# A helical minibinder against 8-oxo-dGTP diphosphatase

Target sequence: MKVIDVAVGVIKREQEIYISKRAADLHQGGKWEFPGGKQESGETSAQALTRELKEEVGIQVIHIQDYMLIEHDYGDKCVRLHIQLVDKFSGEPTHLEGQISRWVNIAQLTDFDFPAANVAIVAKLQQEFL

Starting binder sequence: SMSEREVDELFKELARLYSEAIREPGKAKALYAKMIKLLKDNAGRIPSEYKSLVEILIEAFKKAKAQ

In silico complex, binder last:
């Protein structure tokens, strides 16, 4: 069985979360998501996310913590989503691949269409910070 | 087993109920109970790749309901 580790960043500033919209031509295109990417060999989840956030949205992570682990076991592979909270960083997030992105108040996150896995993340954010 | 559309609809309904629970504290315990029941009633139909997510959600809603 193949295991794929993916780092997912919940970037928080005050009461807002940074989200971006998936490209329409991808699986579940048009839905909103949190930035992140696959972990490379030898990386911790924090190292992977720090690298991905610099590459994808142009920020330098200052503080990061584990937030949630979500596993999807497809039989022949298992995808592990390492959700991490980033509440201190430098720079202004800008989606460097040109996708639509925005800051959204935590109270309003349920107004956005997310893939099923992200509902748990939104619920946890709203329970903790509202 | 549910299709991907049915899974999306289930989780959209959970998100809607959750948002209502936050806005309506006087109804929150009943709404958390409804969310737990919704997940448990559908557990046998939910594709196995969502098992971890379903367990996380049930525990979160139980914790919230108890408060």
């Amino acid at each position: 069985m193949k295991v794929i580790d993916v780092a997912v960043g919940v970037i928080k500033r005050e009461q807002e979360i940074y989200i971006s919209k998936r490209a329409a031509d991808l699986h579940q295109g048009g839905k909103w998501e949190f930035p992140g990417g696959k972990q490379e060999s030898g990386e911790t989840s924090a190292q992977a996310l720090t690298r991905e956030l610099k590459e994808e949205v142009g920020i330098q992570v200052i503080h990061i913590q584990d937030y949630m682990l979500i596993e999807h076991d497809y039989g022949d592979k298992c995808v592990r989503l390492h959700i991490q909270l980033v509440d201190k960083f430098s720079g202004e997030p800008t989606h460097l691949e040109g996708q639509i992105s925005r800051w959204v108040n935590i109270a309003q996150l349920t107004d956005f269409d997310f893939p099923a896995a992200n509902v748990a993340i939104v619920a946890k954010l709203q329970q903790e910070f509202l | 087993s549910m299709s991907e559309r049915e899974v999306d609809e289930l989780f959209k309904e959970l998100a809607r109920l959750y948002s209502e629970a936050i806005r309506e504290p006087g109804k929150a315990k009943a709404l958390y109970a409804k969310m737990i029941k919704l997940l448990k009633d559908n557990a046998g139909r939910i594709p196995s790749e969502y098992k971890s997510l379903v367990e996380i959600l049930i525990e979160a809603f139980k914790k919230a309901k108890a408060q």

The target was a gammaproteobacterial 8-oxo-dGTP diphosphatase. Its site combined a largely helical surface, from A107 to L130, with a strand from M68 to D73. The 67-residue binder laid helix 1 against the helical surface, while helix 3 touched both surface and strand. At one edge, binder D8 formed a salt bridge with target K31.

All structures and binding outcomes described here were computed rather than measured. Each mutant was built on, and compared with, the best design up to that point, called the reference.

## The target's helical surface and its borders

The first mutant combined A15->Q with A60->V, and the modelled interface improved. Both alanines had only grazed the target. On helix 1, Q15 lay against target T110 and hydrogen-bonded to the backbone of T110 and F112, while V60 on helix 3 met target A123. The longer side chains probably bridged gaps, though their contributions were not separated. This mutant became the reference.

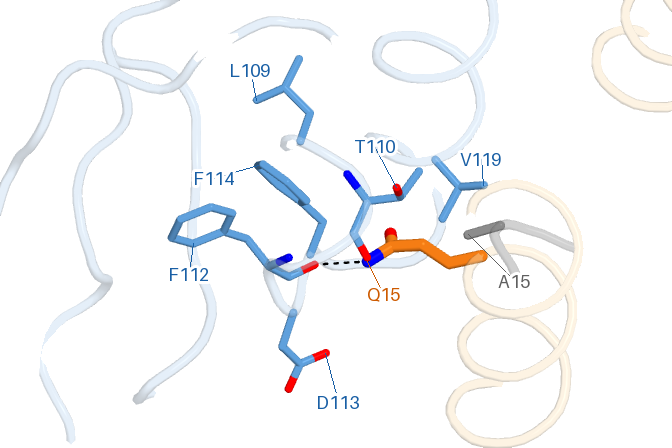
A15->Q near target T110 and F112, with the old side chain gray, the new one orange and target residues blue. Only one of the repeated predictions is pictured each time, with dashes for its possible hydrogen bonds; only those that persist from model to model count as bonds in the text.

With I22->D on helix 1, predicted binding was weaker. Isoleucine had rested against target Q126 and L130, whereas the mutant could not be placed reliably. A carboxylate is plausibly a poor neighbour for leucine.

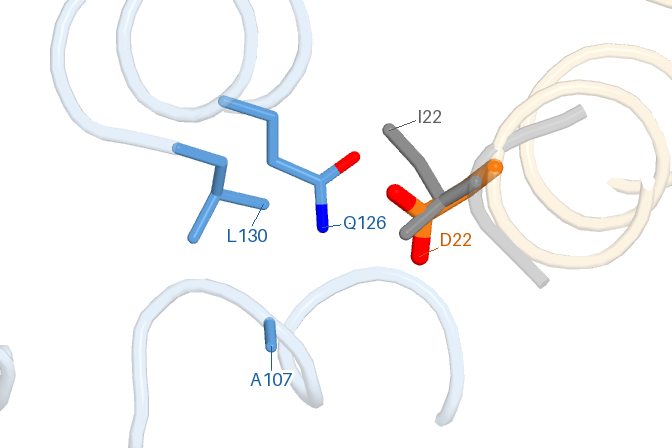
I22->D beside target A107, Q126 and L130.

Pairing I22->Q with I56->F made the modelled interface deteriorate sharply, and no dependable binding arrangement emerged. Glutamine replaced the same nonpolar contact, while phenylalanine added bulk on helix 3, where I56 had skimmed target L69, I70 and A120. Either change could have been responsible.

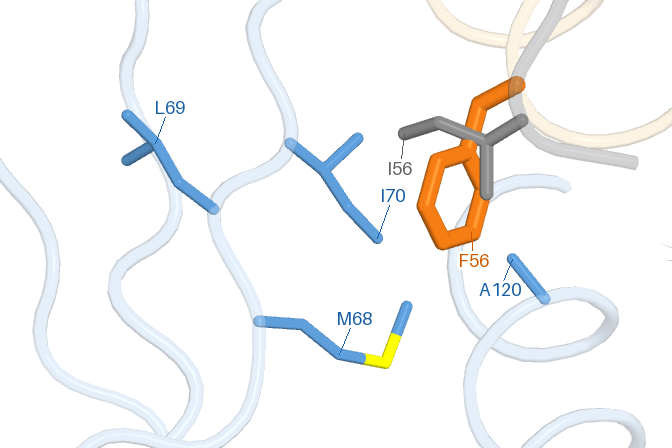
I56->F among target M68, L69, I70 and A120.

E4->H, early in helix 1, was predicted to be tolerated. Glutamate had hydrogen-bonded to target H27, and histidine found no lasting partner, suggesting that this peripheral bond mattered little. The reference kept E4.

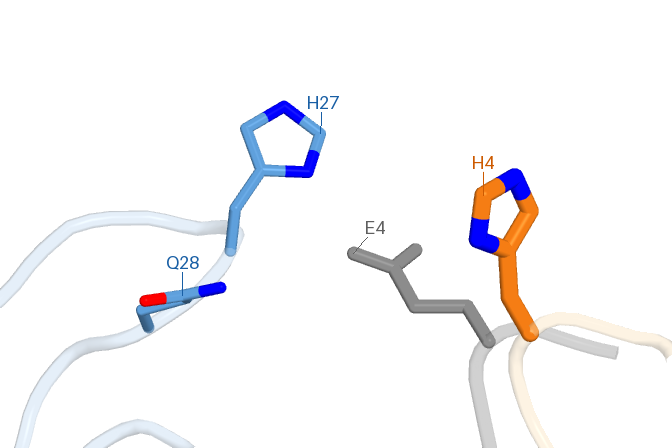
E4->H near target H27 and Q28.

## Helix 3 and the rim around target Q127

The L53->W mutant was predicted to bind worse. Leucine had sat against target A116 and A117; tryptophan kept A117 and reached I70, H72, L81 and A120. However, binder E4 and Q15 each lost a hydrogen bond, and I22 left target L130. The large ring may have gained its local contacts by displacing helix 1.

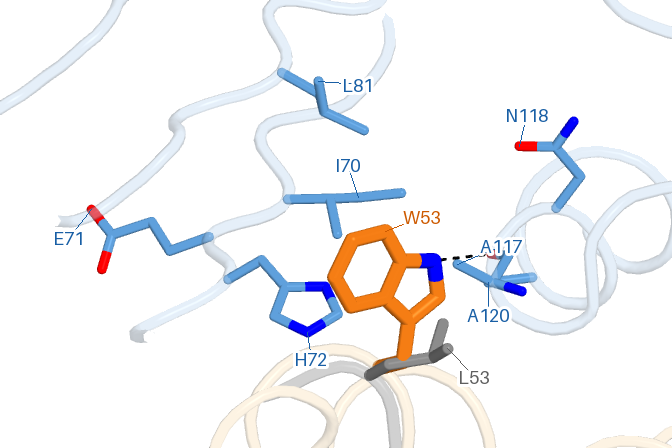
L53->W among target I70, H72, L81, A117 and A120.

Together, V60->T and A64->V were predicted to be damaging. Binder V64 settled against target Q127, but T60 only brushed A123, where valine had packed, and binder I22 lost target L130. Exchanging a methyl for a hydroxyl may have loosened position 60, though neither change was tested alone.

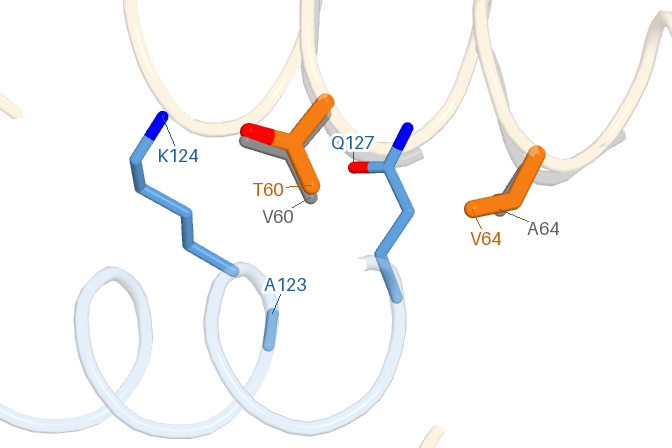
V60->T and A64->V beside target A123, K124 and Q127.

Combining I22->H with A64->R weakened predicted binding. Histidine traded packing against target Q126 and L130 for a hydrogen bond to the A107 backbone, and arginine leaned on target Q127. Binder Y18 and S19 also rearranged their hydrogen bonds. The new polar contacts apparently did not repay what was lost, but arginine may have shared the blame.

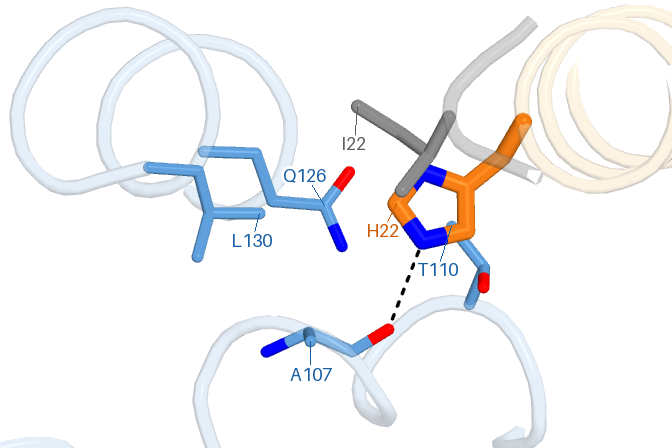
I22->H near target A107, T110, Q126 and L130.

The single change A64->S was predicted to bind much more tightly, and it entered the reference. Serine, like alanine, hardly touched target Q127. Elsewhere, binder S52 gained a hydrogen bond to the target E71 backbone and V60 reached target K124, while E4 lost its bond to H27. Helix 3 may have settled differently, but the local contacts did not explain so large a gain.

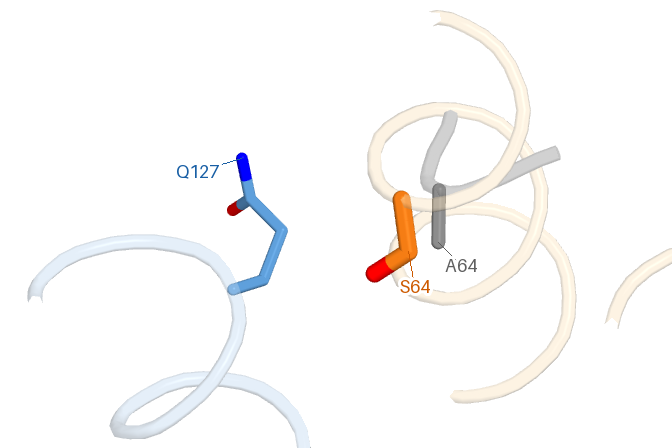
A64->S next to target Q127.

## The target strand and the patch around T110

When E49->S accompanied V60->A, predicted binding was far weaker. Binder S49 kept its backbone hydrogen bond to target H72 and its contact with Y74, but no longer packed against H72. Binder A60 bonded through its backbone to target Q127 while giving up A123 and K124. Between them, S52 and I56 lost contacts with the strand. Shortening side chains at both ends probably loosened helix 3.

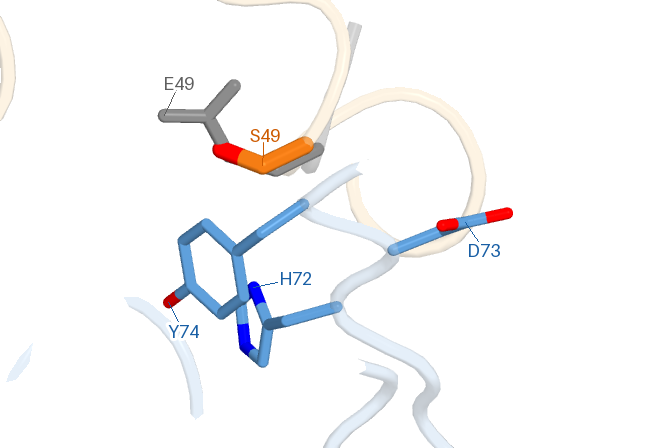
E49->S beside target H72, D73 and Y74.

D8->N with L53->R was predicted to be severely damaging. Neutral asparagine lost the salt bridge to target K31. Arginine hydrogen-bonded to target H72 and the backbone of E71 and A117, yet binder Y18 came away from target A123 and E49 from Y74. Both the missing charge pair and a bulky cation in a mostly nonpolar space were plausible causes.

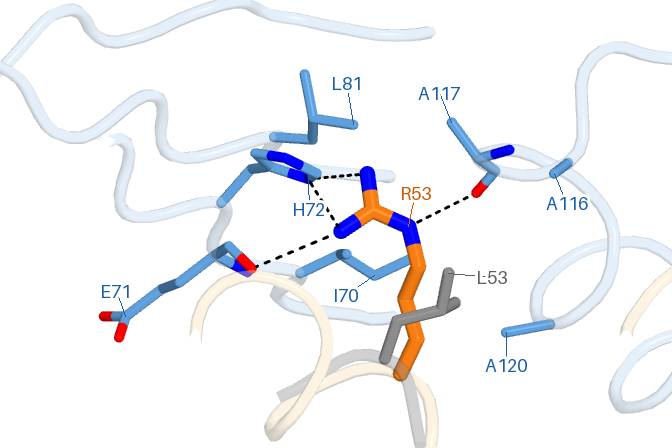
L53->R among target I70, E71, H72 and A117.

The modelled interface, with S19->Q and S52->N in place, deteriorated. On helix 1, Q19 stayed against target T110 and added a hydrogen bond to D111. On helix 3, N52 touched target E71 and bonded to its backbone, just as serine had. These contacts offered no clear reason for the decline.

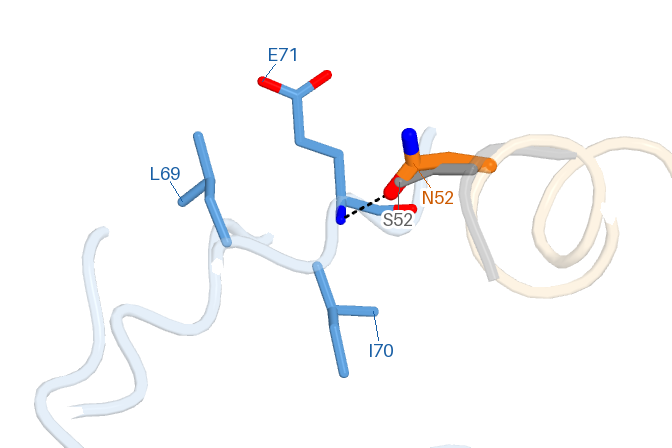
S52->N alongside target L69, I70 and E71.

A mutant carrying Y18->M and S52->N was predicted to bind far better, and both changes were carried forward. Tyrosine had touched target A123 and Q126 and bonded to the A123 backbone. Methionine instead nestled among T110, V119, V122 and A123. Binder I22 also reached target A107, and Q67 bonded to Q127. Since position 52 kept the same contacts, the fit of flexible, nonpolar methionine was the likelier cause, although it was never tested alone.

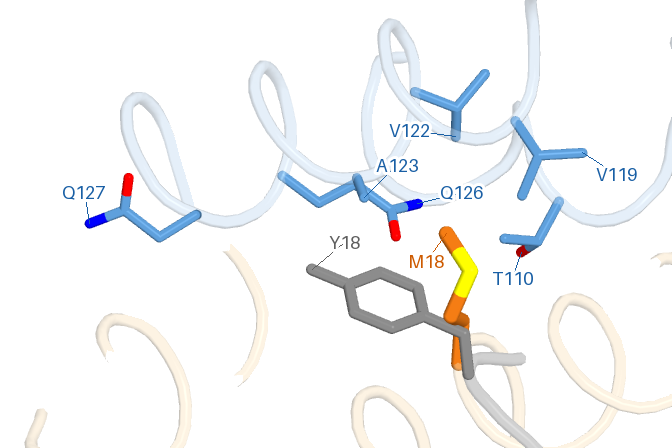
Y18->M among target T110, V119, V122, A123 and Q126.

## Between the strand and target A116

L53->I with S64->A left predicted binding about the same, so the reference stood. Isoleucine retained target I70, A116 and A117 and added H72, while alanine rested on Q127. Given the earlier gain from serine, either isoleucine compensated for its removal or serine mattered less in this background.

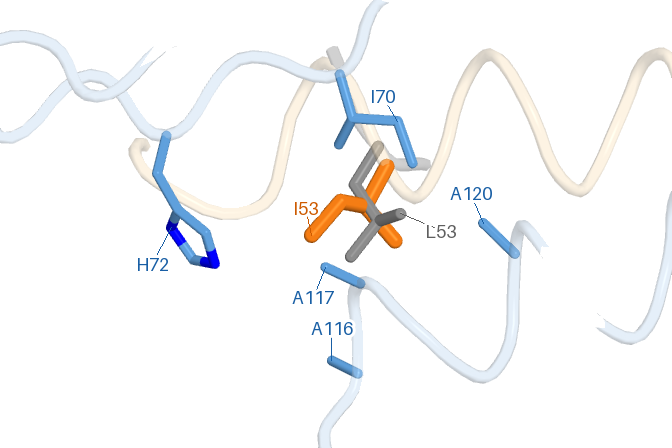
L53->I among target I70, H72, A116 and A117.

The pair I22->L and L53->Q was predicted to be tolerated, but was not adopted. Binder L22 held target A107 and L130 while losing Q126. Binder Q53 left target I70, lay against A117 and A120, and hydrogen-bonded to the backbone of A116, V119 and A120. Those bonds may have offset the cost of enclosing a polar amide.

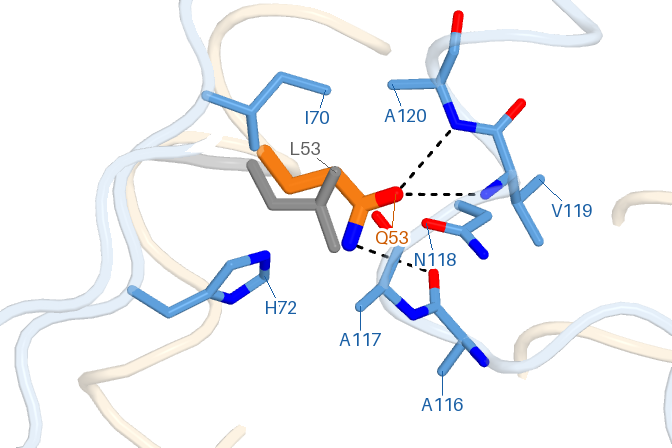
L53->Q near target A116, A117, V119 and A120.

Introducing N52->R and I56->L made little difference to the modelled interface, and neither was kept. Arginine replaced the bond to the target E71 backbone with a salt bridge to its side chain, and position 56 shifted from target I70 to M68. Each may have exchanged one contact for another of similar value.

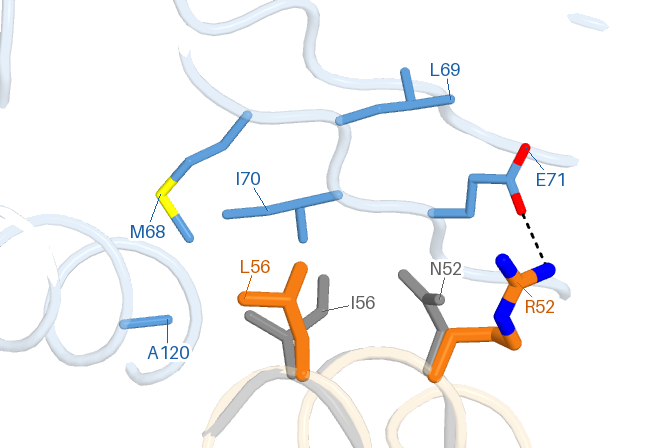
N52->R and I56->L along target M68, I70 and E71.

## The early turns of helix 1

After K12->L, predicted binding was essentially unchanged, and lysine stayed. Both side chains made only glancing contact with target D113, so the positive charge had probably contributed little.

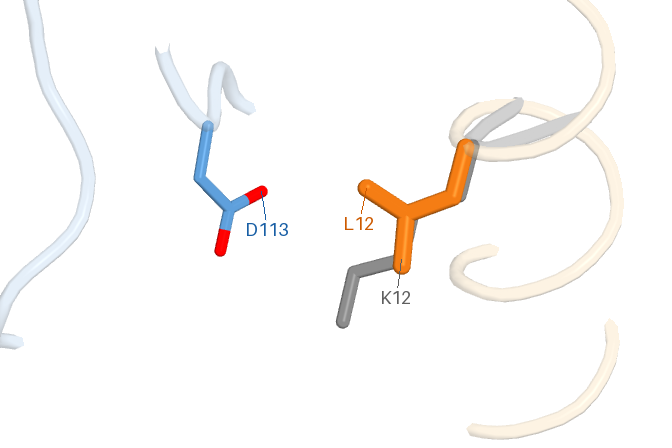
K12->L near target D113.

The E4->Q and F11->M mutant was predicted to bind about as well as the reference, which it did not replace. Position 4 went from brushing target H27 and Q28 to having no stable partner. Methionine covered target A116 and V119 as phenylalanine had, suggesting that an aromatic ring was unnecessary. Nearby, target V119 exchanged binder M18 for L57, and binder L53 lost target I70.

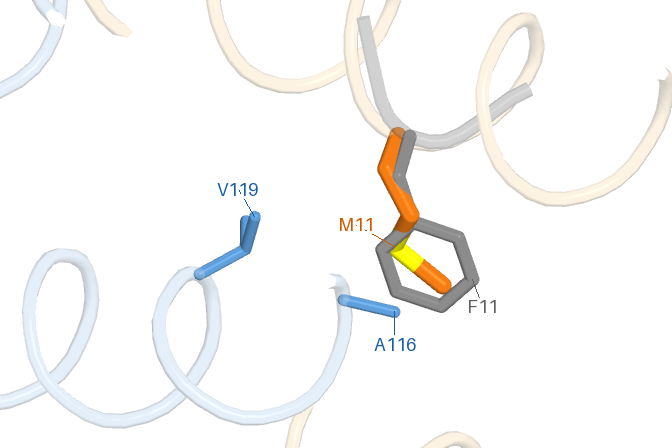
F11->M against target A116 and V119.

## The interface as a whole

The best design carried A15->Q, Y18->M, S52->N, A60->V and A64->S, and was predicted to bind far more tightly than the start.

Final binder sequence: SMSEREVDELFKELQRLMSEAIREPGKAKALYAKMIKLLKDNAGRIPSEYKNLVEILIEVFKKSKAQ

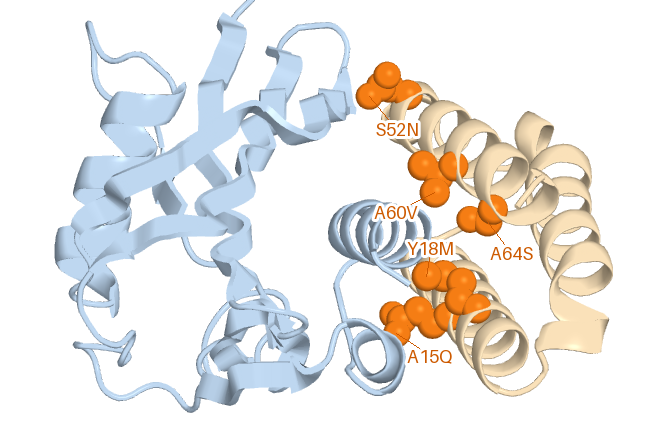
The final complex, with the target pale blue, the binder pale orange and side chains that differ from the start as orange spheres.

On helix 1, the predictions favored nonpolar side chains facing the target's helical surface: phenylalanine or methionine at 11, methionine at 18, and isoleucine or leucine at 22. Alongside them, Q15 bonded to the target backbone and D8 paired with target K31. Positions 4 and 12 appeared permissive.

On helix 3, they favored a medium-sized, uncharged residue at 53, an aliphatic one at 56, valine at 60 and a small residue, particularly serine, at 64. Binder E49 and a polar residue at 52 held the target strand.

The predictions argued most directly against aspartate at 22 and tryptophan at 53. Paired changes also cautioned against other polar residues at 22, arginine at 53, phenylalanine at 56, a smaller or more polar residue at 60, and loss of the charge at 8. Added contacts were no guarantee of stronger predicted binding, especially when existing ones were lost elsewhere.